User: A tyrosine on a strand lies amid the binding site of this target, a GFA family protein from Marivivens. The partner is an 89-residue helical minibinder.

Target: MSRKSELPLYTGGCQCGAVRFRTSQLLDNAHVCFCRMCQRASGGMAMGWVGVANPALTWTKGLPNTFSSSEGVGRGFCKECGTTLYFSRASRSYQFLALAAFDDPHDIEIRFTWGNESKLDQLAQCAEVPAHNSIEDTASFERARLTNKQFKIKH

Starting binder: MSEEEREEARLRRQVRIELRLLSLDDAVEIAFFMIRLLDGIKPSEREKYAELREAIREVLEEGKENGEAIEETVDRLVEVYRKQRAALQ

Here is the predicted structure of the unmutated complex.
């Protein structure tokens, strides 16, 4: 055998840990969407997505709640902490998982962007304004580190 | 490995997943999107979009109907990618 038969394992979930998932296979369609619906759904300027075939996806803890945003379209989220988790269409055999919900999102290569006609001009401003690191306000940084309700990824 | 070889390896790996796990319609659309993105088909070439999608559908559908081994179908799809890439050169 030219390689071990073990498949990569991708895991993720919501901020609070009430909803968790895993998959051994990703579709090669990871992207960042700038459309208005993704902006509103996340409350952010963009939303990262990656496709996962329905048979390859397992919810290992809890289940997302779903908002029916239009006929045949569902947007999944954690009811406890609000994390956006998926976008799906009933007519499709796969769904998009929120890229930032993966425990190690750096493993996922972005292939394209979508919805660029709605991209906020403020994104370009990010390169022109002062950049600060969170540690620069040490008291606030340490308070958040000690008291946050974020799920801790086990090694 | 060249960028082209790397992208072919990605296409081969993902099409195997798509053929096993997705409906034919979804497999066609995702394969089309991957091949279009790799080759950079411009909006002004919309007729090529329709021809490319049909070429992909024919490969995937014929493979399923004939009980073809997945690797044979993947090889034929990579040939569609190579022809598309050559046409853009």
């Amino acid at each position: 055998m030219s390689r071990k038969s073990e498949l990569p394992l991708y895991t993720g979930g919501c901020q609070c840990g009430a909803v968790r998932f895993r998959t051994s296979q990703l579709l090669d369609n990871a992207h960042v969407c700038f459309c208005r619906m993704c902006q509103r759904a996340s409350g952010g300027m963009a939303m990262g997505w990656v496709g996962v075939a329905n048979p390859a996806l397992t919810w290992t803890k809890g289940l997302p709640n779903t908002f029916s945003s239009s006929e045949g379209v569902g947007r999944g989220f954690c009811k406890e902490c609000g994390t956006t988790l998926y976008f799906s269409r009933a007519s499709r055999s796969y769904q998009f998982l929120a890229l930032a919900a993966f425990d190690d999102p750096h493993d996922i290569e972005i292939r394209f962007t979508w919805g660029n006609e709605s991209k906020l001009d403020q994104l370009a401003q990010c390169a022109e304004v002062p950049a600060h690191n969170s540690i620069e306000d040490t008291a606030s940084f340490e308070r958040a580190r000690l008291t946050n309700k974020q799920f801790k990824i086990k090694h | 490995m060249s960028e082209e070889e790397r992208e072919e390896a990605r296409l081969r790996r993902q099409v195997r997943i798509e053929l096993r796990l997705l409906s034919l319609d979804d497999a066609v659309e995702i394969a089309f999107f991957m091949i279009r993105l790799l080759d950079g088909i411009k909006p002004s070439e919309r007729e090529k979009y329709a021809e490319l999608r049909e070429a992909i559908r024919e490969v995937l559908e014929e493979g399923k109907e004939n009980g073809e081994a997945i690797e044979e179908t993947v090889d034929r799809l990579v040939e569609v990618y190579r022809k598309q890439r050559a046409a853009l050169q």

How does the binder sit?

Reply: All structures and binding effects here are computed, and nothing is measured. The binder's first helix runs past target Q25 to D28, while the following loop and second helix meet that tyrosine, Y94, and reach F112 and W114. Each mutant is compared with the parent, the best design so far.

User: What does R10→K/E18→D do? Binder R10 forms salt bridges with target D28 and E109 and lies against R111, while binder E18 has no steady contact.

Reply: The pair is predicted to be neutral, so the parent stays. K10 keeps only the E109 bridge and remains near the like-charged R111. D18 grazes target L27, and binder I30 loses touch with Y94. Keeping both charges may be enough here.

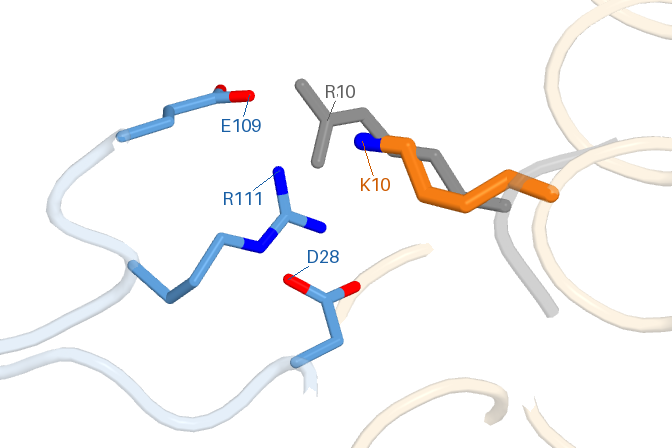
R10→K near target D28, E109 and R111, with the old side chain gray, the new one orange and target residues blue. Throughout, dashed lines are the polar contacts of just the one model drawn; the description keeps to bonds found in a majority of the models.

User: Binder F33 rests against target F112 and W114. What about F33→L?

Reply: Predicted binding is about the same, and F33 is retained. Leucine still meets F112 but no longer reaches W114, suggesting that a nonpolar side chain can serve without a ring.

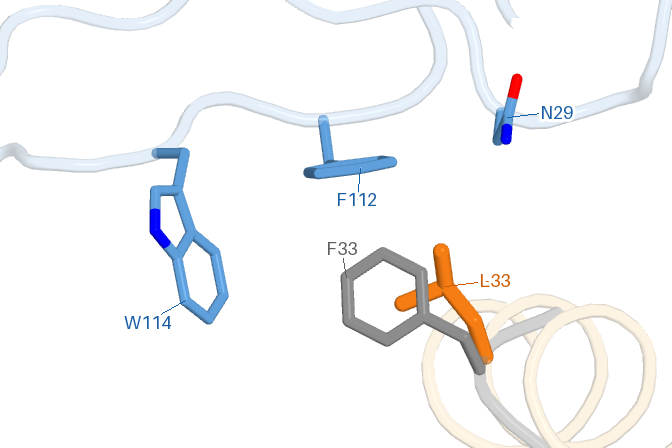
F33→L with target N29, F112 and W114.

User: And L22→Y? This leucine in the binder's loop sits against target A53 and Y94.

Reply: It is predicted to impair binding severely. The mutant has no reliable placement on the target, so its contacts are unknown. A long, rigid ring with a hydroxyl probably fits poorly in the space leucine fills.

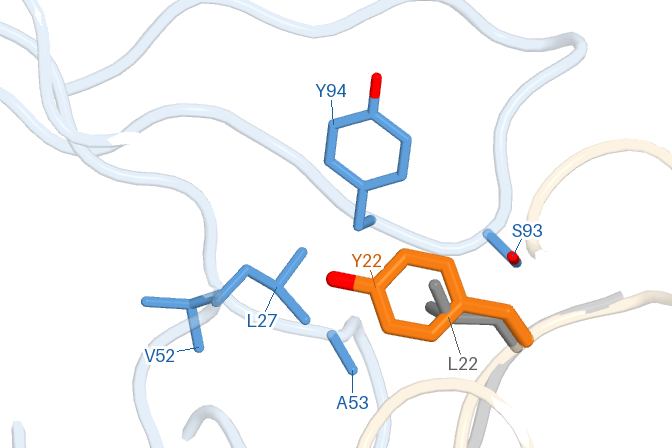
L22→Y overlaid on the parent's pose, with target L27, V52, A53, S93 and Y94.

User: Next door, the backbone of binder S23 hydrogen-bonds to target S93. How does S23→T fare?

Reply: This change is predicted to be neutral and is not kept. Threonine preserves the bond and adds some contact with S93. Since the bond uses the binder's main chain, an extra methyl plausibly matters little.

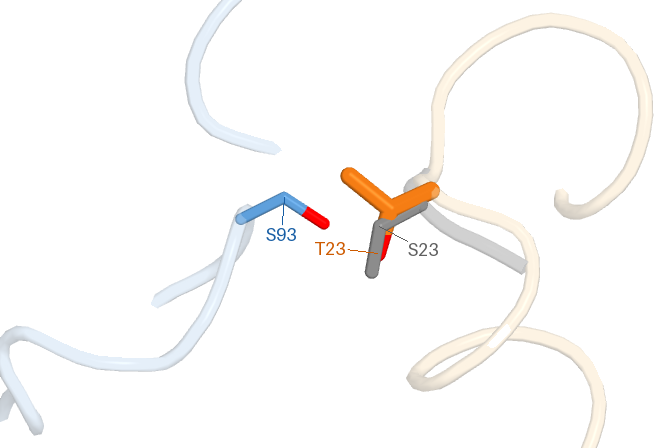
S23→T beside target S93.

User: What about R10→L/L22→F, at the binder's salt bridges to D28 and E109 and its contact with A53 and Y94?

Reply: Together they are predicted to be strongly deleterious, with no dependable binding mode. Leucine cannot form salt bridges, and phenylalanine may crowd position 22 as tyrosine seems to. The two effects cannot be separated.

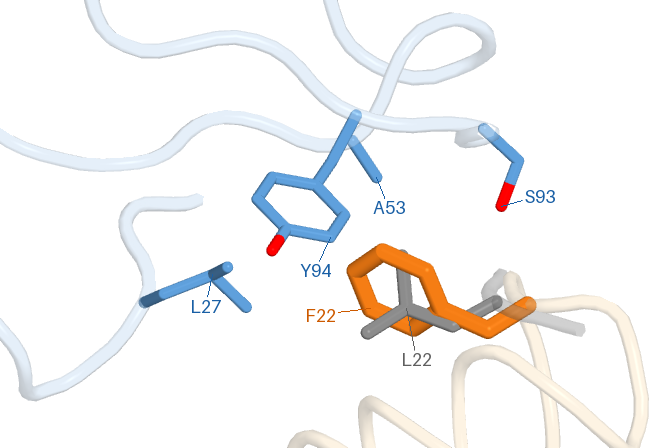
L22→F with target L27, A53, S93 and Y94.

User: Binder L21 touches target A53, and binder M34 lies against target D28. What happens with L21→N/M34→I?

Reply: The mutant is predicted to impair binding, and its position on the target is uncertain. Asparagine puts a polar amide by alanine's methyl, while isoleucine is branched and has less reach than methionine. Either could be responsible.

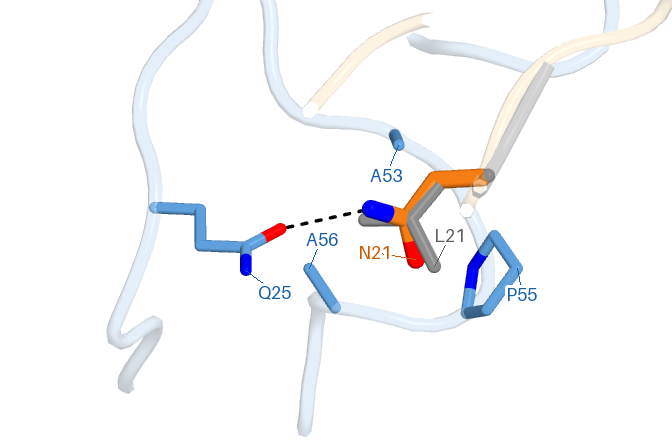
L21→N with target Q25, A53, P55 and A56.

User: What does L21→E do by itself at that A53 contact?

Reply: It is predicted to be deleterious, and no trustworthy pose emerges. Because this change stands alone, it shows that position 21 matters. A carboxylate is probably costly to shield from water beside a nonpolar surface.

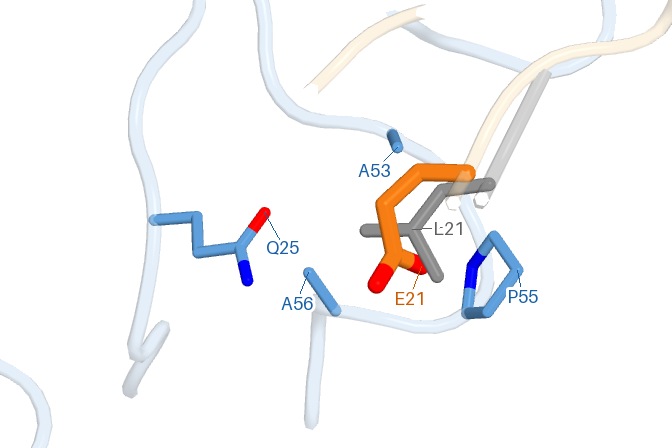
L21→E with target Q25, A53, P55 and A56.

User: Take L21→V/F33→K, where the binder meets target A53 and the aromatics F112 and W114.

Reply: Predicted binding is greatly impaired, and the complex cannot be modelled with confidence. Valine may be too short to reach A53, and lysine brings charge to a patch where leucine is tolerated. Neither can be blamed individually.

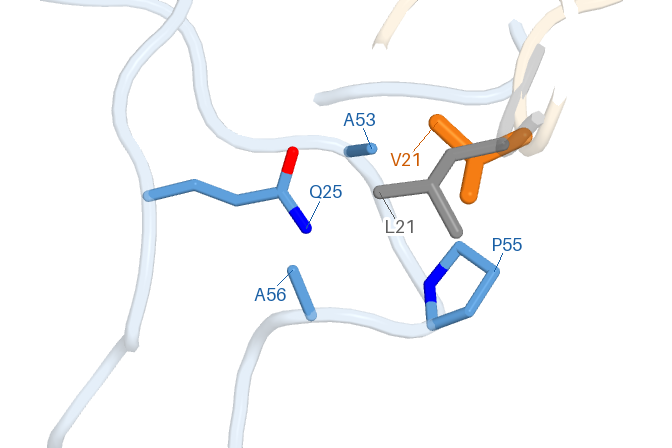
L21→V with target Q25, A53, P55 and A56.

User: Binder Q14 hydrogen-bonds to the backbone of target L26 and D28 and lies along L27 and D28, while binder I17 touches Q25. What of Q14→M/I17→V?

Reply: This pair is predicted to be deleterious, leaving the pose unresolved. Methionine resembles glutamine in length but lacks the amide that pairs with exposed backbone, and valine offers Q25 less surface. Both losses may contribute.

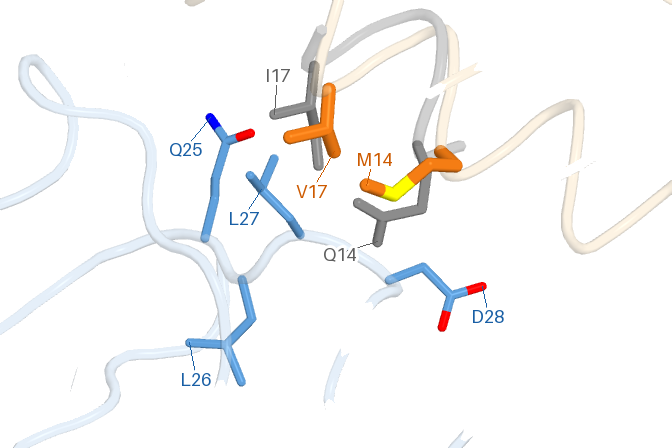
Q14→M/I17→V with target Q25, L26, L27 and D28.

User: How about D26→L? Binder D26 sits against target R92 and Y94 and hydrogen-bonds to S93, including its backbone.

Reply: The change is predicted to impair binding heavily, and the binder finds no convincing placement. Leucine is similar in shape but cannot accept hydrogen bonds, so the carboxylate likely anchors this target loop.

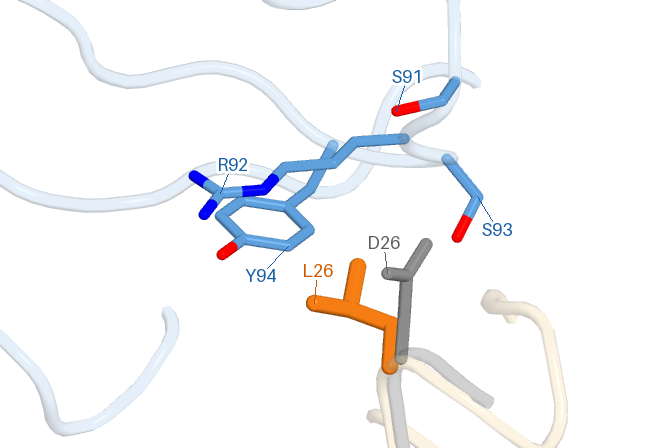
D26→L overlaid on the parent's pose, with target S91, R92, S93 and Y94.

User: One helical turn along, binder I30 leans on target Y94. What does I30→T do?

Reply: It is predicted to improve binding, and this mutant becomes the parent. T30 still touches Y94, so the contacts do not explain the gain. Perhaps a smaller, more polar side chain that keeps the branching suits the spot beside the tyrosine.

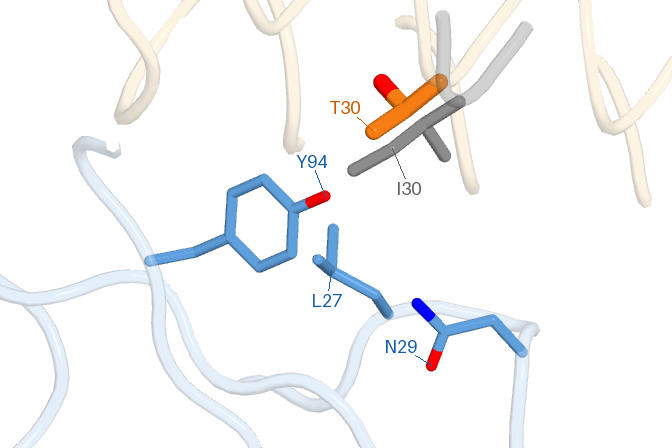
I30→T with target L27, N29 and Y94.

User: What about D39→L/I70→E? Binder D39 in the second helix and I70 in the fourth both lack steady target contacts.

Reply: The pair is predicted to be strongly beneficial and joins T30 in the new parent. Neither new residue makes steady contact either. Elsewhere, binder P43 now rests on target W114, and R10 loses its bridge to E109. The changes may alter how the binder's helices settle together, but the cause is uncertain and neither earns the credit alone.

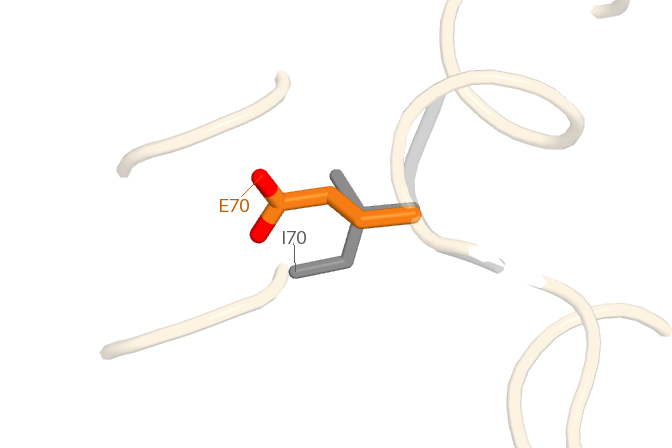
I70→E, with no target residue near enough to be drawn.

User: Binder E18 has no steady contact with the target. What comes of E18→K?

Reply: The charge reversal is predicted to impair binding, so E18 stays. K18 only brushes target L27. Binder R10 gains contact with D28 and recovers the E109 bridge, and Q14 bonds to the L26 backbone again, none of which explains a loss. Extra positive charge might disfavor this arginine-rich helix, which would fit the tolerance of aspartate in the earlier pair.

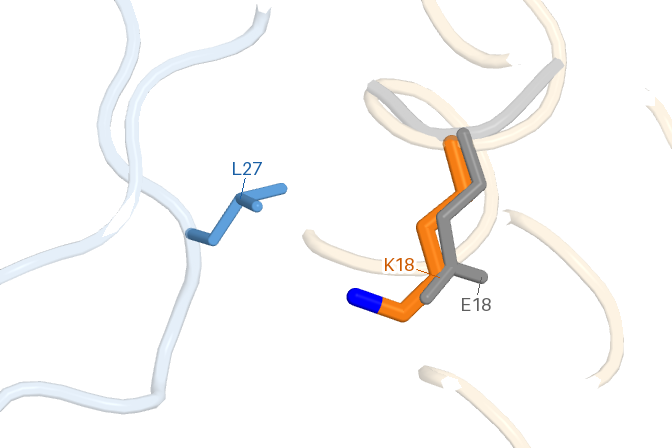
E18→K beside target L27.

User: And E18→K/P43→A, which also changes the binder proline resting on target W114?

Reply: Against the parent, this is predicted to be deleterious too. A43 has no steady contact, K18 again skims L27, and R10 and Q14 make the same gains. Since E18→K alone is already unfavorable in the predictions, the proline's contribution remains unclear.

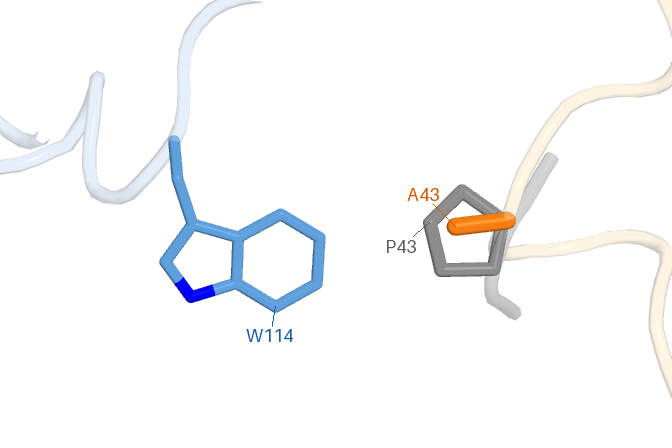
P43→A near target W114.

User: Binder M34 lies against target D28. What does M34→S do?

Reply: Serine is predicted to impair binding. It hardly reaches D28, and although binder R10 regains the E109 bridge and L37 meets target R111, these do not compensate. Methionine's long, flexible side chain probably covers a gap that shorter ones leave open.

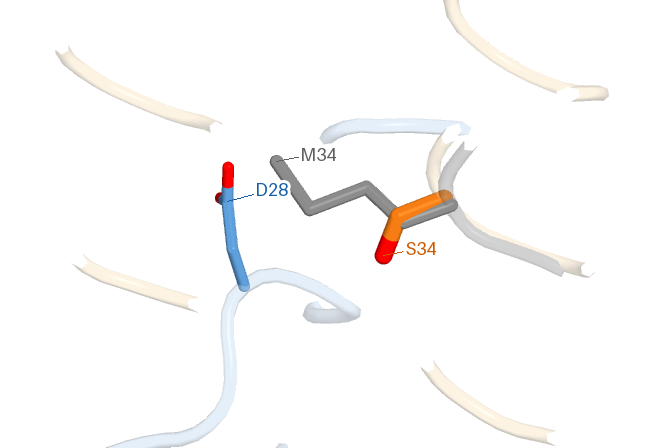
M34→S beside target D28.

User: Which design comes out best overall?

Reply: The one carrying I30→T/D39→L/I70→E. It is predicted to bind far better than the starting design, with a confidently modelled interface.

Final binder: MSEEEREEARLRRQVRIELRLLSLDDAVETAFFMIRLLLGIKPSEREKYAELREAIREVLEEGKENGEAEEETVDRLVEVYRKQRAALQ

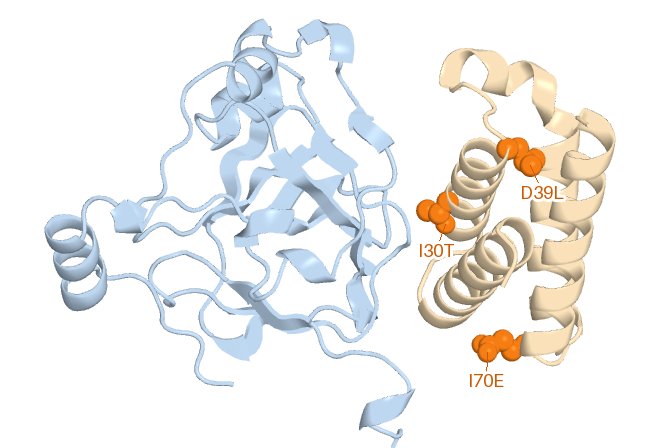
The whole final complex, with the target pale blue, the binder pale orange and the changed side chains as orange spheres.

User: What does this target want from a binder?

Reply: The predictions favor leucines at binder positions 21 and 22 against target A53, with L22 also meeting Y94, and an aspartate at 26 to hydrogen-bond with S93. Beside Y94 they prefer threonine to isoleucine at 30, and against D28 a long methionine at 34. Serine or threonine serves at 23, and phenylalanine or leucine at 33, facing F112.

Support is less direct for a positive charge at 10, a backbone-bonding amide at 14 and isoleucine at 17, which are changed only in pairs. Away from the interface, the predictions favor L39 and E70 together.

They disfavor aromatic rings at 22, a nonpolar replacement at 26, a carboxylate at 21, lysine at 18 and a short side chain at 34. Added contacts alone are a poor guide, since several mutants gain them while predicted binding worsens.